# Nanobody design against the phosphatase KdsC

The target is bacterial 3-deoxy-D-manno-octulosonate 8-phosphate phosphatase, KdsC.

Target sequence: MKNKIKNIKLIVLDVDGVLTNGKINMDSKGEEIKVFDVQDGYGLVLFKKAGFKTAILSARSAAAVTARAHDLKIDKVYQDAYPKINAYNCLLRDFQLTDEEVCFIGDDLPDLAVLRRVGLAVGVPNAVKEVHEVAHYVTQNAGGAGAVREVVELILKTQGKWEEILQSL

Starting nanobody (VHH), numbered sequentially along the chain: EVKLVESGGGLVQPGGSLRLSCAASGSISGIQARGWYRQTPGKQRDLVADIGVGGRTDYGDSVKGRFTISRDNTKNTVYLQMNSLKPEDTAVYYCYGFDGAGKEYWGQGTQVTVSS

All structures and binding effects described here are computed, not measured.

## 1. G55I, R56L and F98W

In the nanobody's CDR2, Gly55 grazes target Glu133, while Arg56 hydrogen-bonds to target His136 and the backbone of Leu115, Glu133 and Val134. In CDR3, Phe98 rests against target Met1, Lys2, Ile5 and Leu154.

With G55I, R56L and F98W, predicted affinity decreases sharply, and no reliable binding mode emerges. Leucine cannot reproduce arginine's side-chain hydrogen bonds, although added bulk at the other positions may also matter. The starting design remains the baseline.

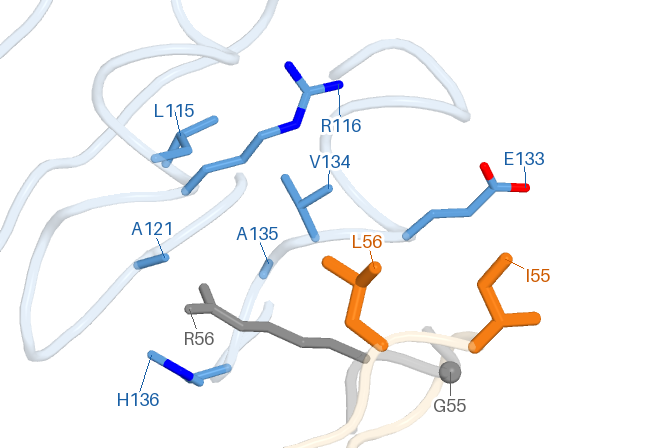
R56L and G55I, overlaid on the baseline pose near target Leu115 and Glu133 to His136, with old side chains gray, new ones orange and target residues blue. In every panel, a dashed line is a polar contact in that particular model; only those that persist from model to model count as bonds in the text.

## 2. G52A

G52A adds a methyl group in CDR2, where Gly52 has no persistent contact with the target.

The predicted effect is strongly positive. Ala52 now lies against His136 in a target loop, probably filling a small gap, and it may also stiffen CDR2. This variant becomes the baseline.

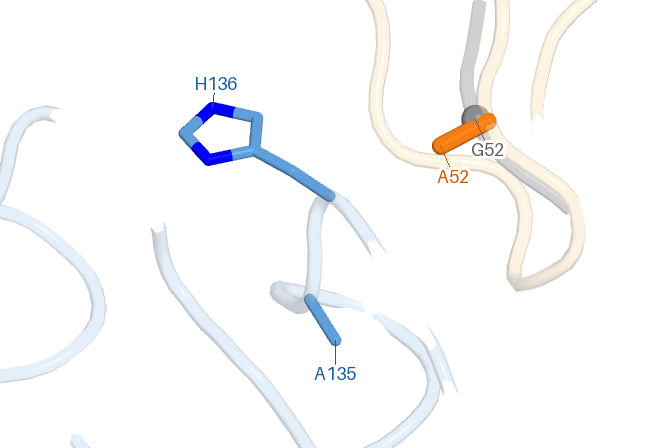
G52A beside target Ala135 and His136.

## 3. D58N, Y96D, F98Y and G100P

Asp58 in CDR2 forms a salt bridge with target Lys4 and a hydrogen bond with His136. In CDR3, Tyr96 hydrogen-bonds to the backbone of target Met1, Phe98 covers the largely nonpolar patch around Ile5, and the Gly100 backbone bonds to target Tyr137.

Replacing them through D58N, Y96D, F98Y and G100P greatly decreases predicted affinity and leaves the pose uncertain. Asparagine lacks the charge for a salt bridge and proline lacks a backbone NH, but the individual effects cannot be separated. The baseline stands.

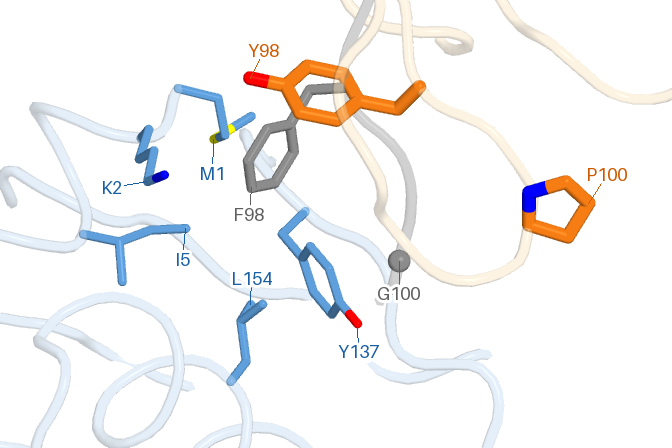
F98Y and G100P, overlaid on the baseline pose near target Met1, Lys2, Ile5, Tyr137 and Leu154.

## 4. D58E

D58E keeps the negative charge but lengthens the side chain that links target Lys4 and His136.

Predicted affinity decreases steeply. Glu58 still pairs with Lys4 but no longer bonds to His136. The nanobody also loses the Asp50 salt bridge to Lys4 and the Arg56 bond to the target's Leu115 backbone. The extra methylene apparently disturbs a closely fitted polar network, so charge alone is insufficient. Asp58 is retained.

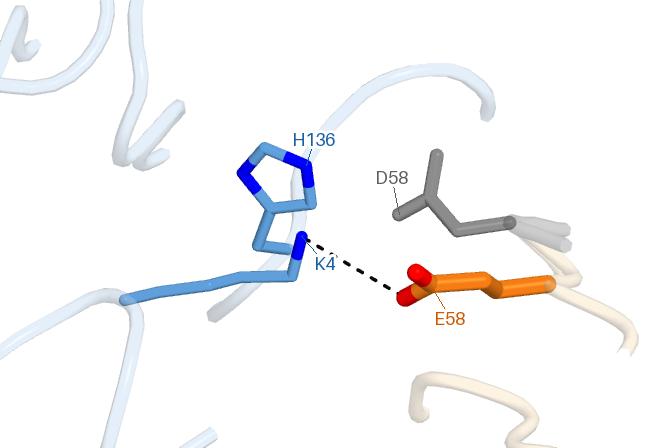
D58E with target Lys4 and His136.

## 5. G54Y, D58E and G100S

This variant combines G54Y, at a CDR2 glycine that brushes target His132 and Glu133, with D58E at the Lys4 salt bridge and G100S at the backbone bond to target Tyr137.

The predicted effect is strongly negative, with no dependable pose. D58E is damaging by itself and could account for the result, which therefore says little about its companions. The baseline is unchanged.

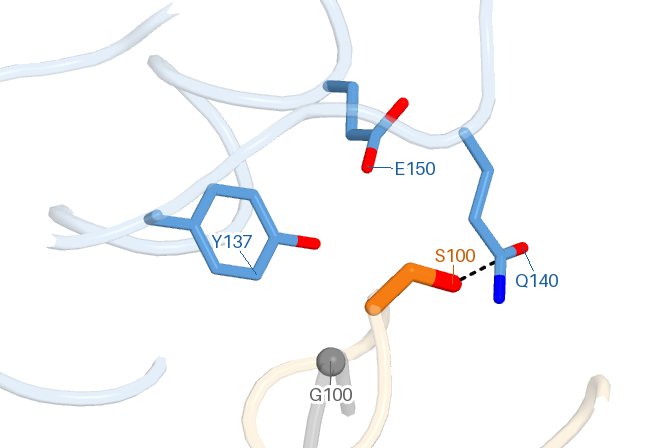
G100S near target Tyr137, Gln140 and Glu150.

## 6. R34M, G54Y, Y96T and G100S

G54Y and G100S return, joined by R34M and Y96T. Arg34 in CDR1 has no lasting target contact, and Tyr96 bonds to the backbone of target Met1.

Predicted affinity increases. Tyr54 lies against target His132 and Val138, while Ser100 keeps the backbone bond to Tyr137 and reaches Gln140. Met34 and Thr96 do not engage the target. Elsewhere, nanobody Ala33 meets Met1, Arg56 gains a bond to the target's Arg116 backbone, and Val53 leaves Val138.

The broader surface of Tyr54 plausibly helps, though no substitution is isolated. All four enter the baseline.

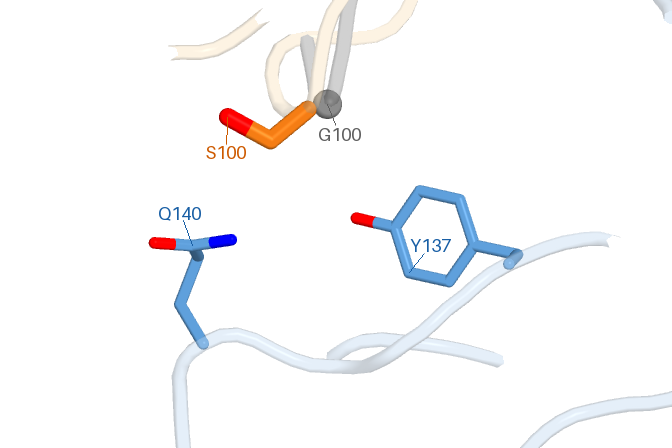
G100S with target Tyr137 and Gln140.

## 7. G102A

G102A places a methyl group in CDR3, where Gly102 only skims Leu154 on a target helix.

Predicted affinity is essentially unchanged. Ala102 makes glancing contact with target Leu154, Lys157 and Thr158, while Ser100 loses its interactions with Tyr137 and Gln140. These changes may offset one another, and the baseline keeps Gly102.

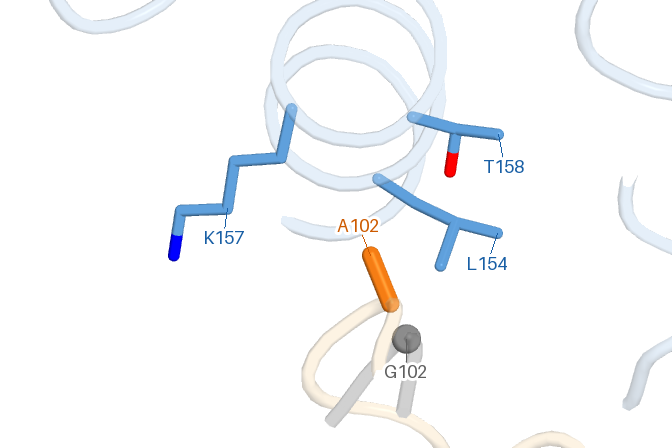
G102A beside target Leu154, Lys157 and Thr158.

## 8. D50N, R56I, D58Y and D99I

In CDR2, Asp50 and Asp58 both pair with target Lys4, and Arg56 bonds to target His136 and nearby backbone. Asp99 in CDR3 has no regular partner. D50N, R56I, D58Y and D99I neutralize all four.

The predicted effect is heavily negative, and the nanobody finds no convincing placement. Removing the Lys4 salt bridges together with the arginine's hydrogen bonds probably dismantles the polar center of the interface. None of these substitutions is kept.

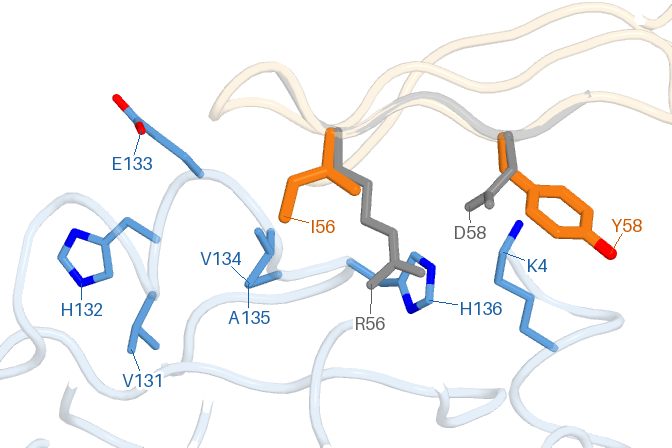
R56I and D58Y, overlaid on the baseline pose near target Lys4 and Val131 to His136.

## 9. D50E, A52V, Y54R and R56K

D50E, A52V, Y54R and R56K all lie in CDR2. Asp50 pairs with target Lys4, Ala52 touches His136, Tyr54 spans His132 and Val138, and Arg56 bonds to His136 and the backbone of Leu115, Arg116 and Val134.

Predicted affinity decreases substantially. Glu50 turns from Lys4 to Met1, Val52 still meets His136, and Arg54 retains only Val138. Lys56 lies along Val134 and His136 without the former hydrogen bonds, and Asp58 loses its bond to His136. Even chemically similar replacements seem to miss the required geometry, although their separate costs are unknown. The baseline stays.

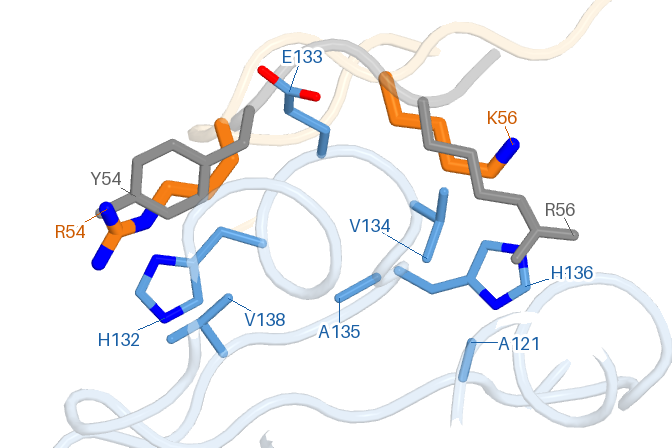
R56K and Y54R with target His132 to His136 and Val138.

## 10. Q32R, R56H and D58Y

Gln32 in CDR1 leans on target Tyr137 and hydrogen-bonds to the Val138 backbone. Q32R replaces it, while R56H and D58Y alter the residues that hold target His136 and Lys4.

A large decrease in predicted affinity follows, without a well-defined complex. Histidine probably falls short of arginine's reach, and tyrosine cannot form a salt bridge. The role of Q32R remains unresolved, and the variant is discarded.

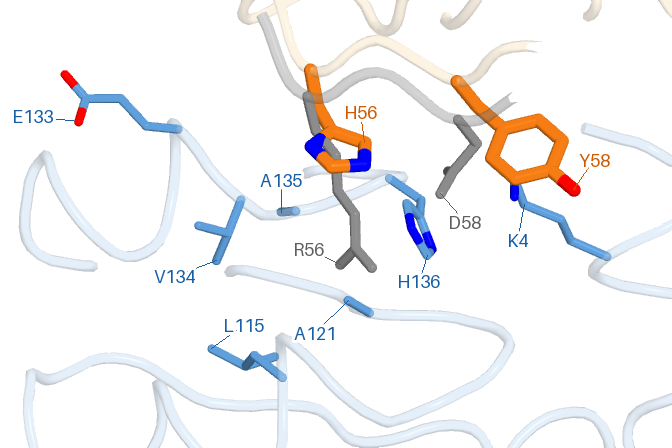
R56H and D58Y near target Lys4, Leu115 and Glu133 to His136.

## 11. Y54F, R56E and F98I

Y54F removes the hydroxyl from the ring against target His132 and Val138. R56E reverses the charge beside target Val134 and His136, and F98I removes the ring against Ile5 and Leu154.

The predicted effect is markedly negative, and no trustworthy pose is found. Glutamate cannot donate hydrogen bonds to backbone carbonyls, making R56E a likely contributor, though the others may add to the loss. The baseline is kept.

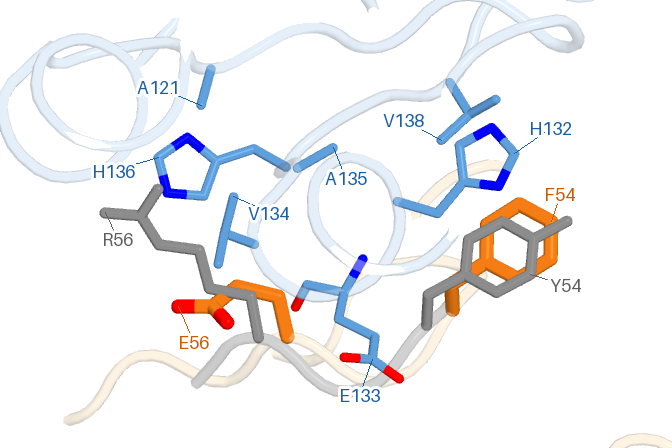
R56E and Y54F near target His132 to His136 and Val138.

## 12. R56Y

R56Y alone replaces the arginine that bonds to target His136 and the backbone of Leu115, Arg116 and Val134.

Predicted affinity decreases sharply. Tyr56 still touches Val134 and His136 but makes none of those bonds. Nanobody Asp50 also loses Lys4, and Asp58 loses its bond to His136. Filling the space is apparently not enough: the site seems to need a guanidinium group, which donates hydrogen bonds in several directions. Arg56 stays.

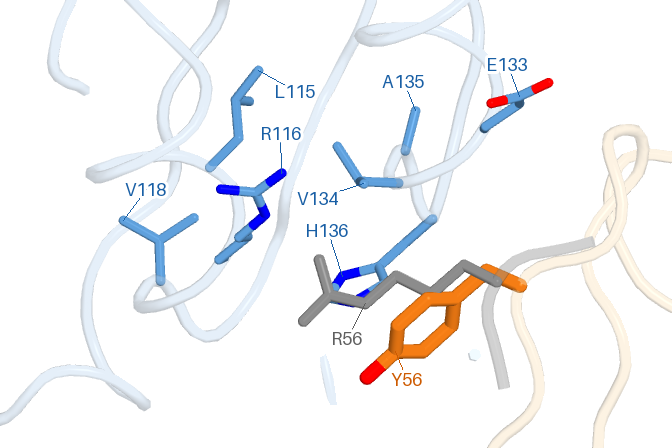
R56Y with target Leu115, Arg116 and Glu133 to His136.

## 13. I28T, V53L and G102A

I28T in CDR1 and V53L in CDR2 change residues that have no consistent target contact in the baseline. G102A revisits the glycine that skims target Leu154.

The predicted effect is positive. Ala102 settles against target Lys157, while Thr28 and Leu53 remain uninvolved. The Asp58 bond to His136 and the Ser100 backbone bond to Tyr137 both disappear, so neither seems indispensable.

Since G102A alone is neutral, the gain appears to need at least one of the other substitutions, perhaps through loop shape. The contacts do not explain it well. All three join the baseline.

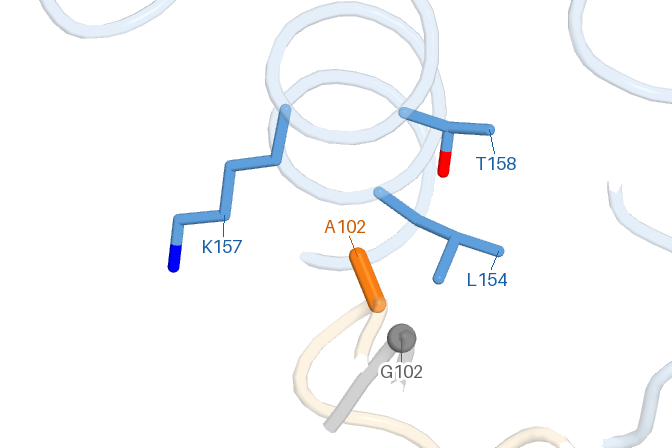
G102A with target Leu154, Lys157 and Thr158.

## 14. G30N, D99N and S100L

Gly30 in CDR1 lightly touches target Gln140. In CDR3, Asp99 grazes target Leu154 and Ser100 rests on Tyr137.

G30N, D99N and S100L together have a large negative predicted effect. Leu100 contacts both Tyr137 and Gln140, but neither asparagine engages the target, and Ala102 loses Lys157. The loops may shift, although these modest contact changes leave the size of the loss unexplained. The baseline holds.

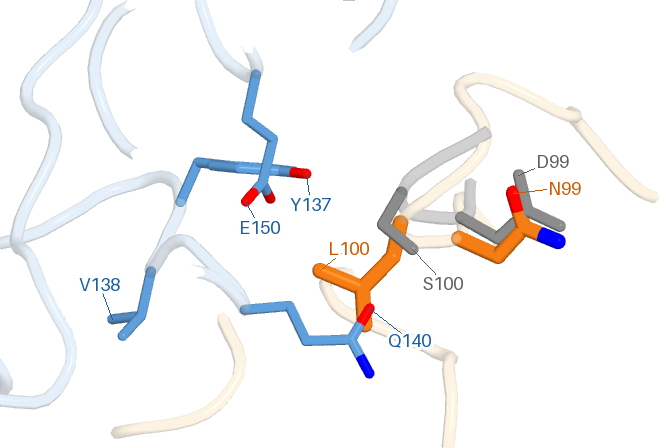
S100L and D99N near target Tyr137, Val138, Gln140 and Glu150.

## 15. A52V

A52V enlarges the CDR2 side chain that sits against target His136.

Predicted affinity decreases greatly. Val52 keeps that contact, but Asp50 loses its salt bridge to target Lys4 and Arg56 its bond to the Leu115 backbone. Because alanine outperforms both glycine and valine, the gap probably fits a methyl group, while a branched side chain displaces neighboring interactions. Ala52 is retained.

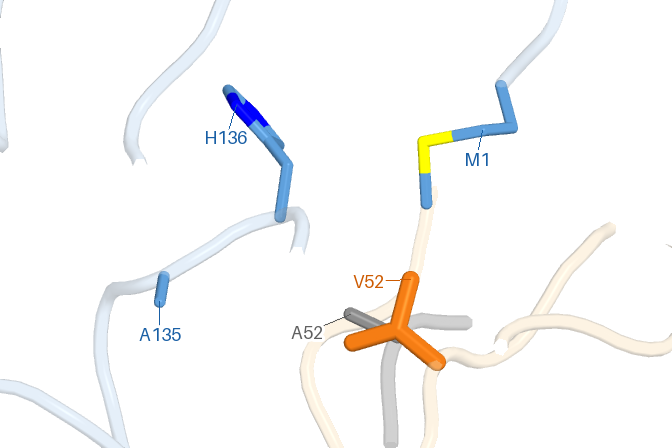
A52V with target Met1, Ala135 and His136.

## The final design and what KdsC favors

Variant 13 is the best design, carrying I28T, R34M, G52A, V53L, G54Y, Y96T, G100S and G102A. Its predicted affinity is far above that of the start, and its interface is modelled with confidence.

Final sequence: EVKLVESGGGLVQPGGSLRLSCAASGSTSGIQAMGWYRQTPGKQRDLVADIALYGRTDYGDSVKGRFTISRDNTKNTVYLQMNSLKPEDTAVYYCTGFDSAAKEYWGQGTQVTVSS

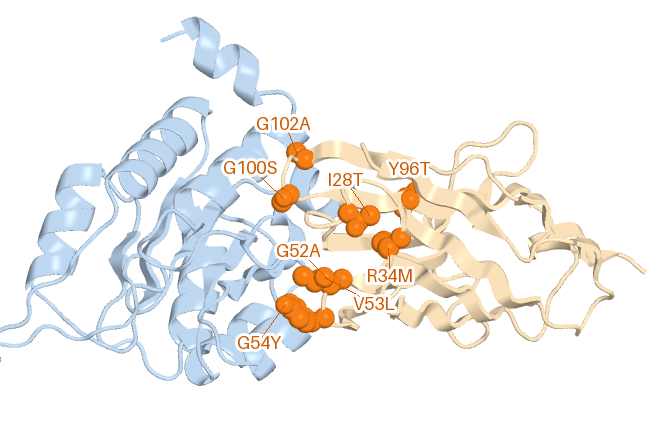
The final complex, with the target pale blue, the nanobody pale orange and side chains that differ from the start as orange spheres.

The predictions favor a precisely fitted CDR2. Arg56 supplies hydrogen bonds to target His136 and the backbone of Leu115, Arg116 and Val134. The short carboxylates of Asp50 and Asp58 pair with target Lys4, and the methyl of Ala52 fits against His136. Single substitutions support the choices at 52, 56 and 58.

The surrounding positions are less directly tested. The favored design has aromatic rings at 54, against target His132 and Val138, and at 98, against Met1, Lys2, Ile5 and Leu154. Gln32 bonds to the target's Val138 backbone, and Glu104 pairs with Lys2. Small side chains at 33, 100 and 102 meet target Met1, Tyr137 and Lys157, respectively.

The predictions argue against replacing Arg56, lengthening Asp58, enlarging Ala52 or otherwise disturbing the salt bridges to target Lys4. At this site, keeping a charge or a contact appears to help only if the surrounding geometry is kept as well.